# Reading a minibinder interface on an F5/8 type C domain-containing protein

The surface this minibinder covers is a patch of beta strands and adjoining loops, with exposed aromatic and aliphatic side chains and a few charged ones. It belongs to the F5/8 type C domain-containing protein of Hanamia caeni.

Target sequence: MIFFFLISAGAQAQSNNAGKIQIDNFRVSEIQNKINIGWSTNSGQATNYFEVQKSVDGKNFRTIAYVLGPDPAKPGCECFGCFDKKDSKTQISYYRLKHLDFNGGIQFSEIKMFALK

Starting binder, 92 residues: MNEKLRKLLKKLEEAVEEDDKEKIIETSREIRRTIIEEKIPLPSGILSALLDGKYGYNIVLDKEREVLGIHVYNSNEELIVYPEIPKSAWRQ

This is the structural model for those sequences.
Amino acid sequence: MIFFFLISAGAQAQSNNAGKIQIDNFRVSEIQNKINIGWSTNSGQATNYFEVQKSVDGKNFRTIAYVLGPDPAKPGCECFGCFDKKDSKTQISYYRLKHLDFNGGIQFSEIKMFALK
Amino acid sequence: MNEKLRKLLKKLEEAVEEDDKEKIIETSREIRRTIIEEKIPLPSGILSALLDGKYGYNIVLDKEREVLGIHVYNSNEELIVYPEIPKSAWRQ
Repeated sequence: MIFFFLISAGAQAQSNNAGKIQIDNFRVSEIQNKINIGWSTNSGQATNYFEVQKSVDGKNFRTIAYVLGPDPAKPGCECFGCFDKKDSKTQISYYRLKHLDFNGGIQFSEIKMFALK
Repeated sequence: MNEKLRKLLKKLEEAVEEDDKEKIIETSREIRRTIIEEKIPLPSGILSALLDGKYGYNIVLDKEREVLGIHVYNSNEELIVYPEIPKSAWRQ
């Protein structure tokens, strides 16, 4: 059934893990012929870094980027992202985040999918 | 390119390859401090705003594209600039 909302990508993609951090607005979209992967947290000061992991089969993930946490002085948003290039031979790509804190704790996000149009 | 930052980025990559969590933590903190303290050249006005705490930033080590990115966000959580340094320029 169709609905009315012209464009609201306002739905939050939140991690539902009961772990130490909450990952908000985890999104994967195309911007200017690149794949833009973005997210935010409420616990950026607890973030040492994230790994952005990619899979083409939804099962086997590899790390494509490391995204360091924000300045400990806490001046800006707790916003994170990276880009991936499009591969015309790959119809569907899957992404997830691996969060590492300063004590070696590890937490994974949900899996997001990107499909070529 | 700042020589200190280049050495630290190489050190971080090696620590990640070795899965040395303590070294990763120490090196990532030093990279962040170095960007601020060395006033790494950024587009007009951005470095000043980072020093004033108006902008956030993240360092991205992109293995797939072999670049290092510095992603700068404004107070509305919008990505405003993302300069990239090819991996070849920071390996020595």

All structures and binding changes here are computed, and none is measured in the lab. Each mutant is made from the current lead, initially the starting binder, and compared with it.

## The binder's sheet and the helices around it

Binder Y73 rests against target C77, C79 and F80 and hydrogen-bonds to the backbone of G81, while binder Y82 touches target F83. What do Y73H and Y82K together do to affinity?

Predicted affinity falls sharply, and the mutant is set aside. It cannot be placed reliably on the target, so its contacts are unknown. Lost tyrosine packing is a plausible cause, though either substitution could be responsible.

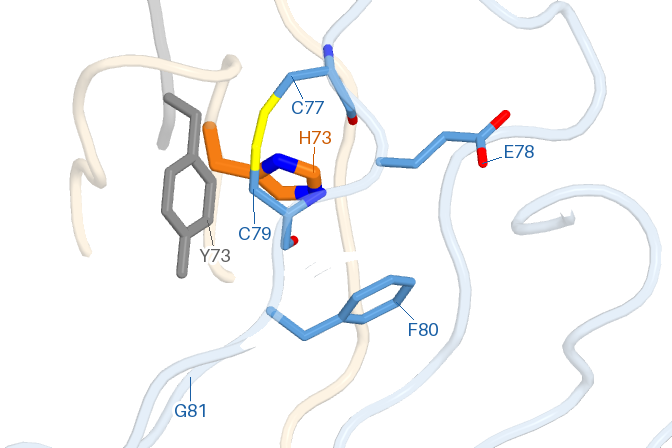
Y73H is overlaid on the earlier pose near target C77, C79, F80 and G81, with the old side chain gray, the new one orange and target residues blue. In every panel, a dashed line is a polar contact in that particular model; a bond that most other predictions lack is treated as absent in the text.

Binder L50, in the third helix, has no lasting contact with the target. Does L50I improve on the current lead?

Yes, modelled binding improves, and this mutant becomes the current lead. Isoleucine makes no lasting contact either, so the contacts do not explain the gain.

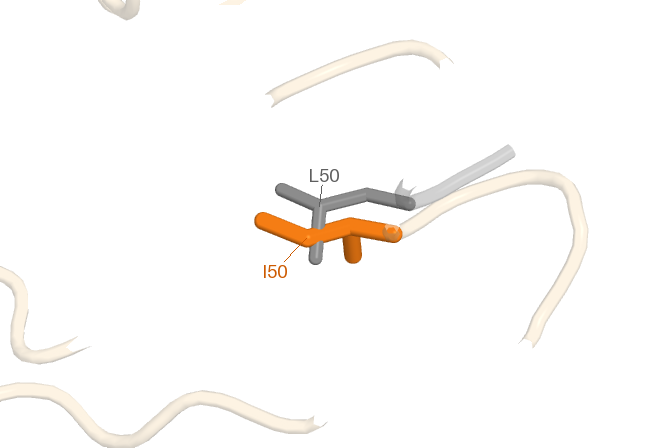
L50I is shown with no target residue close enough to draw.

Binder V81, in the third strand, also lacks a regular partner on the target. Would V81I be preferred over the current lead?

No, neither is predicted to bind better, so valine stays. The extra methyl group finds no steady contact, which may be why it matters so little.

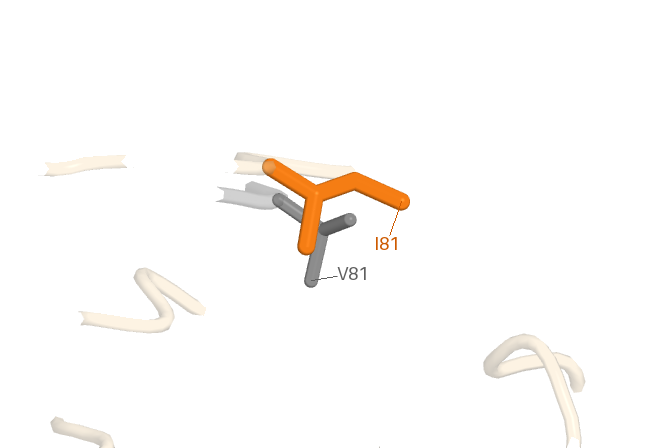
V81I is shown without nearby target residues.

Binder Y73 lies against target C79 and F80, hydrogen-bonding to the backbone of F80 and G81, and binder E84 grazes target F83. If Y73L and E84I are introduced, is binding predicted to drop?

Yes, it is predicted to drop steeply, and the pair is discarded. No dependable bound arrangement emerges. Leucine has neither tyrosine's ring nor its hydroxyl, a likely cost, although this mutant alone cannot separate the two substitutions.

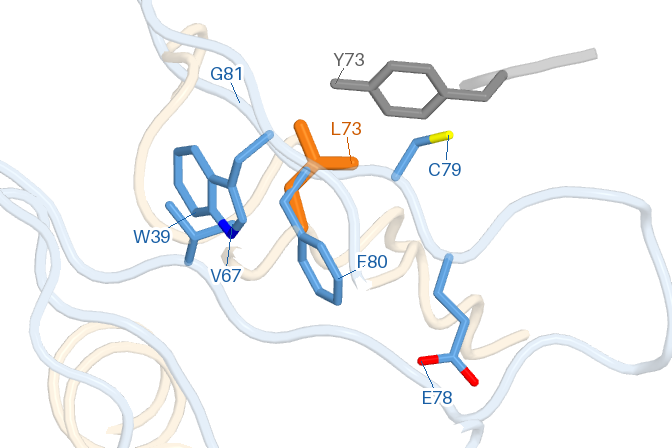
Y73L is overlaid on the earlier pose near target W39, V67, C79, F80 and G81.

In the second helix, binder I25 touches target N48 and F102. How does I25L affect affinity?

There is no discernible effect on predicted affinity, and isoleucine stays. Leucine keeps the contact with target F102 but loses N48, suggesting that this particular contact with N48 contributes little.

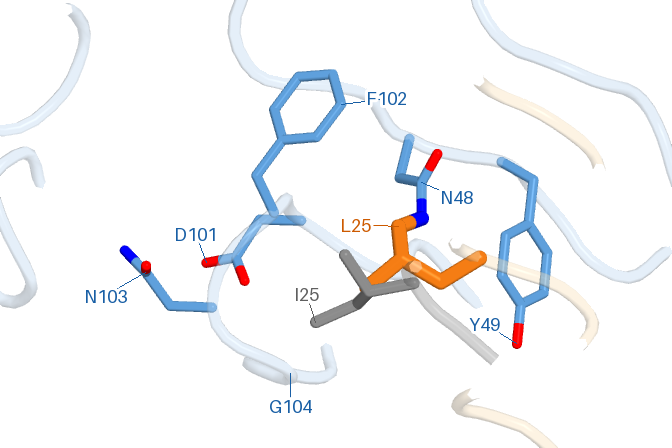
I25L is shown beside target N48, Y49 and F102.

## Along the paired strands

The binder's first strand runs alongside a target strand. Near its start, binder Y57 brushes target P70. Does Y57K bind better than the current lead?

No, computed binding declines greatly, and tyrosine stays. The mutant has no reliable placement. So light a contact hardly explains the loss; the ring may help support the binder's own strand in a way flexible lysine cannot.

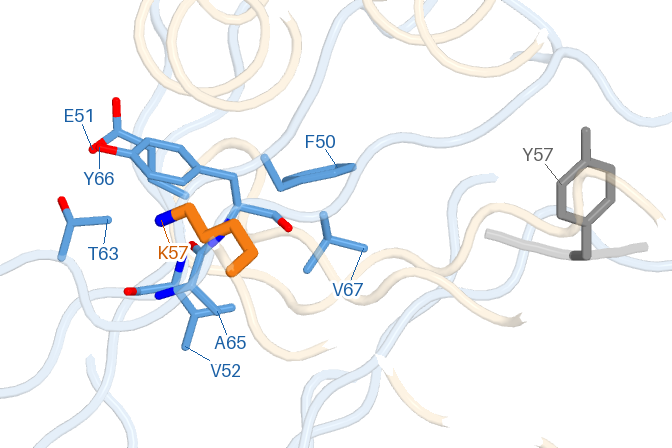
Y57K is overlaid on the earlier pose, with target F50, E51, Y66 and V67 among the residues drawn.

In the loop after that strand, binder K63 shares a backbone hydrogen bond with target I64 and leans on I64 and Y66. Would K63D be the better choice for engaging the target?

No, the current lead is predicted to bind far better and is kept. The mutant settles into no clear position. Aspartate reverses the charge and lacks lysine's long hydrocarbon stem, so it probably suits these nonpolar neighbors poorly.

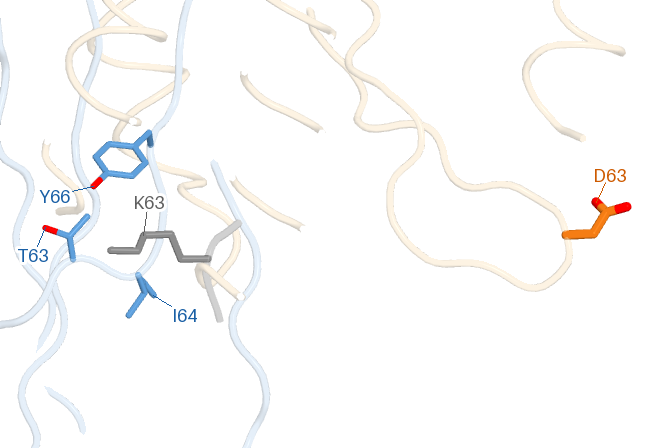
K63D is overlaid on the earlier pose beside target T63, I64 and Y66.

Binder I25 contacts target N48 and F102, while binder D62 only skims target I64, A65 and F83. Suppose I25M and D62F are made together: is binding expected to weaken?

Yes, it is expected to weaken, and neither is kept. Methionine retains both contacts, and binder F62 meets target C82 and F83. Elsewhere, binder K63 loses target Y66, and binder K21 approaches the like-charged target K98. These shifts may outweigh the new packing, but neither substitution can be singled out.

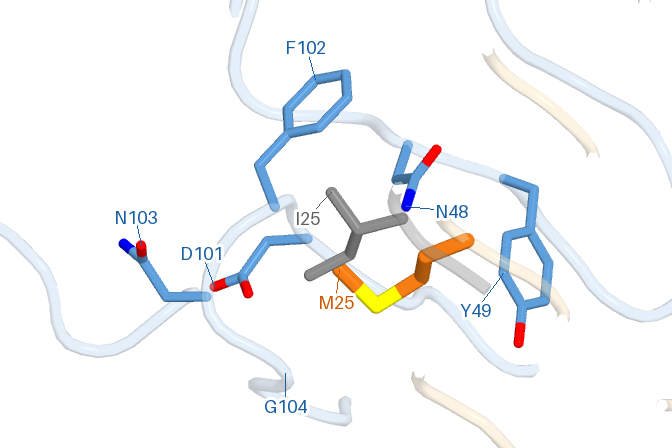
I25M is shown beside target N48, Y49 and F102.

Binder I59 both pairs its backbone with target L68 and presses against that residue. What is the effect of I59D on affinity?

Predicted affinity decreases severely, so isoleucine stays. No trustworthy complex forms in the model. Burying a carboxylate beside leucine is probably costly, and aspartate's low preference for strands may also disturb the pairing.

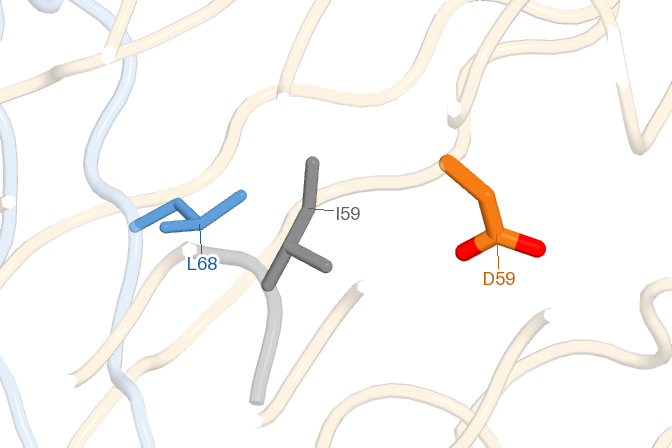
I59D is overlaid on the earlier pose next to target L68.

Binder G56 just reaches target P75, a little along the strand from where binder I59 holds target L68. Does combining G56M with I59R improve binding?

No, modelled binding is far poorer, and the current lead stands. Again there is no reliable placement. Both mutants with a charge at binder position 59 fare badly, consistent with a need for a nonpolar side chain, though G56M may contribute here.

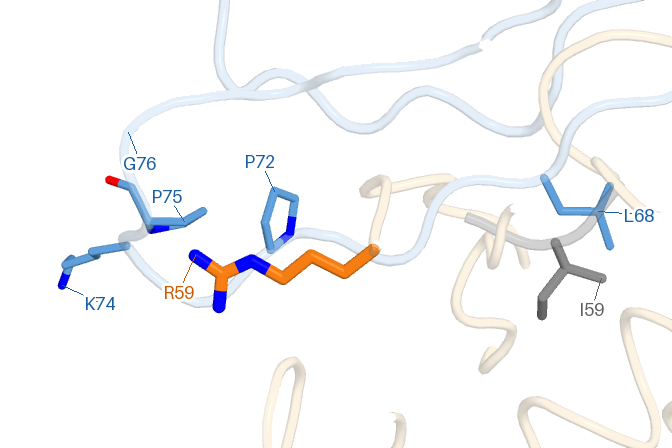
I59R is overlaid on the earlier pose near target L68, P72, K74 and P75.

Would G56S alone, replacing the binder glycine that grazes target P75, be preferred over the current lead?

No, the two are predicted to bind about equally, and glycine stays. Serine touches target G76 and hydrogen-bonds to the backbone of C77. That bond may merely replace one with water, bringing little net benefit.

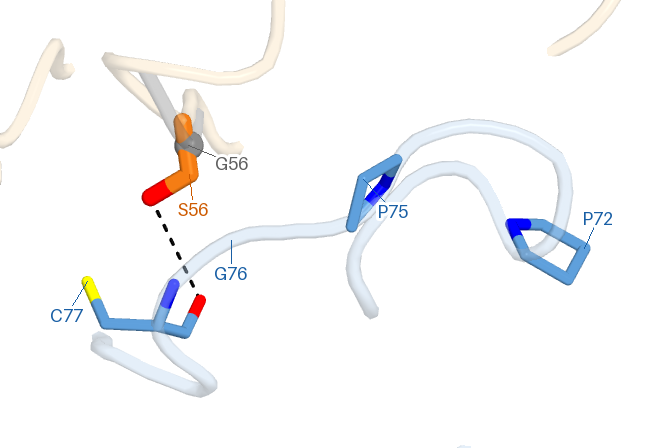
G56S is shown with target P72, P75, G76 and C77.

Binder R29 lightly touches target F102, and binder L61 meets target Y66 through both packing and a backbone hydrogen bond. With R29Q and L61M, is binding predicted to fall?

No, it is predicted to stay level, and the pair is not carried forward. Glutamine has no lasting contact, while methionine loses the packing but keeps the hydrogen bond. Backbone pairing may be what matters most at binder position 61.

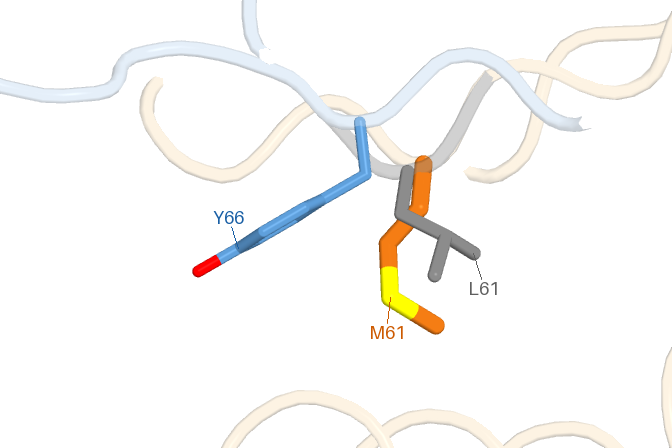
L61M is shown next to target Y66.

## The second helix and the later strands

Binder V72 and P83, in the second and third strands, make no steady contact with the target. What happens to affinity with V72L and P83Q?

Predicted affinity increases greatly, and this mutant, which retains L50I, becomes the current lead. Neither new residue holds the target, but contacts shift elsewhere. Binder K21 gains a salt bridge to target E51 and packing against Y49 and Y66. Binder V16, I24 and I25 lose target Y66, Y49 and N48, respectively. A change within the sheet may reposition the helices, though the credit cannot be divided between the substitutions.

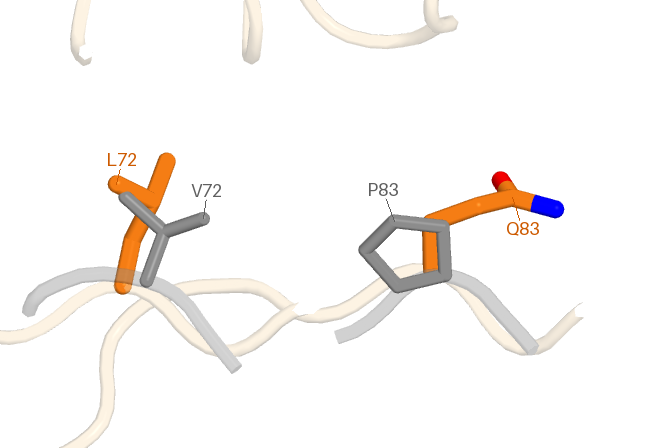
V72L and P83Q are shown with no target residue close enough to draw.

Binder S28, in the second helix, touches target L68, while binder K87, in the fourth, has no regular target partner. Do S28M and K87L improve on the current lead?

Yes, computed binding improves, and both join the current lead. Binder M28 reaches target Y66 as well as L68, binder L87 still has no partner, and binder E64 loses its backbone hydrogen bond to target I64. Methionine's wider nonpolar coverage is a plausible reason for the gain, but it is not tested apart from K87L.

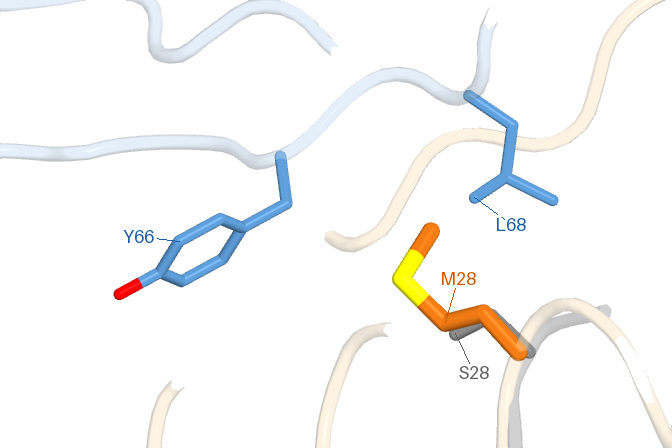
S28M is shown against target Y66 and L68.

In the third strand, binder E84 makes only glancing contact with target F83. Would E84V be favored for engaging the target?

No, neither version has a predicted advantage, and glutamate stays. Valine makes no steady contact, suggesting that the light touch is dispensable.

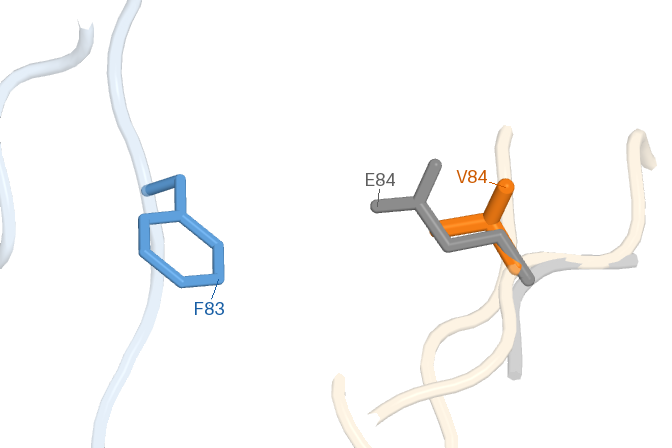
E84V is shown near target F83.

Suppose that same binder glutamate at the edge of target F83 is instead changed by E84I. Is binding predicted to drop?

No, it is predicted to hold level, and the current lead is unchanged. Like valine, isoleucine gains no lasting contact. This points to Y73L as the likely source of the earlier loss with Y73L and E84I, although the surrounding design has since changed.

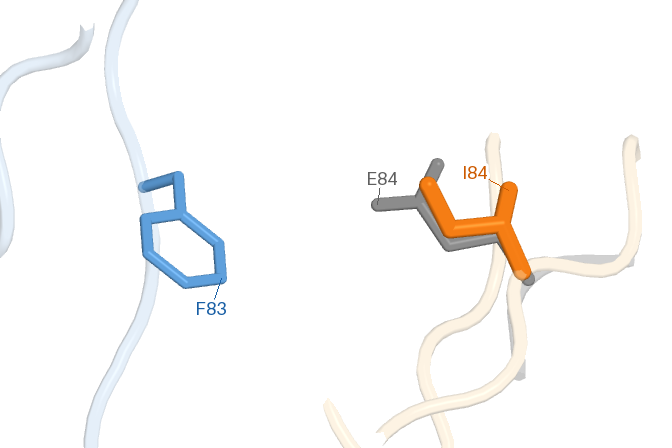
E84I is shown near target F83.

## The whole interface

The best design overall carries S28M, L50I, V72L, P83Q and K87L. It is predicted to bind far better than the starting binder, with a confidently modelled interface.

Final sequence: MNEKLRKLLKKLEEAVEEDDKEKIIETMREIRRTIIEEKIPLPSGILSAILDGKYGYNIVLDKEREVLGIHLYNSNEELIVYQEIPLSAWRQ

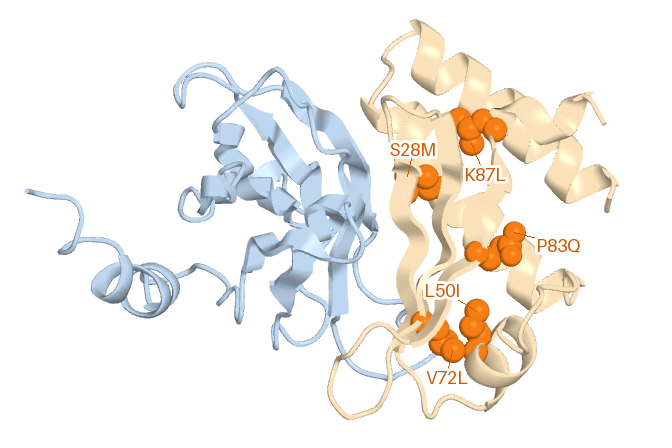
The final complex shows the target in pale blue and the binder in pale orange, with side chains that differ from the start as orange spheres.

The predictions favor a binder whose I59, L61 and K63 pair their backbones with target L68, Y66 and I64. Position 59 appears to need a nonpolar side chain, and position 63 favors long lysine over aspartate. Binder I24, I25 and M28 add nonpolar cover over the target's Y66 and L68 patch, while binder K21 and E64 form salt bridges with target E51 and R62.

They also favor keeping tyrosine at binder position 73, against target C77 to G81, and at position 57, which meets target D71 and K74 in the final complex. Binder H71, L79 and Y82 cover target F83.

The changes they disfavor are charge at binder position 59, aspartate at 63 and loss of the tyrosines at 57 and 73. Added contacts alone do not ensure better predicted binding, and positions without steady target contact deserve attention, since every predicted gain here involves at least one.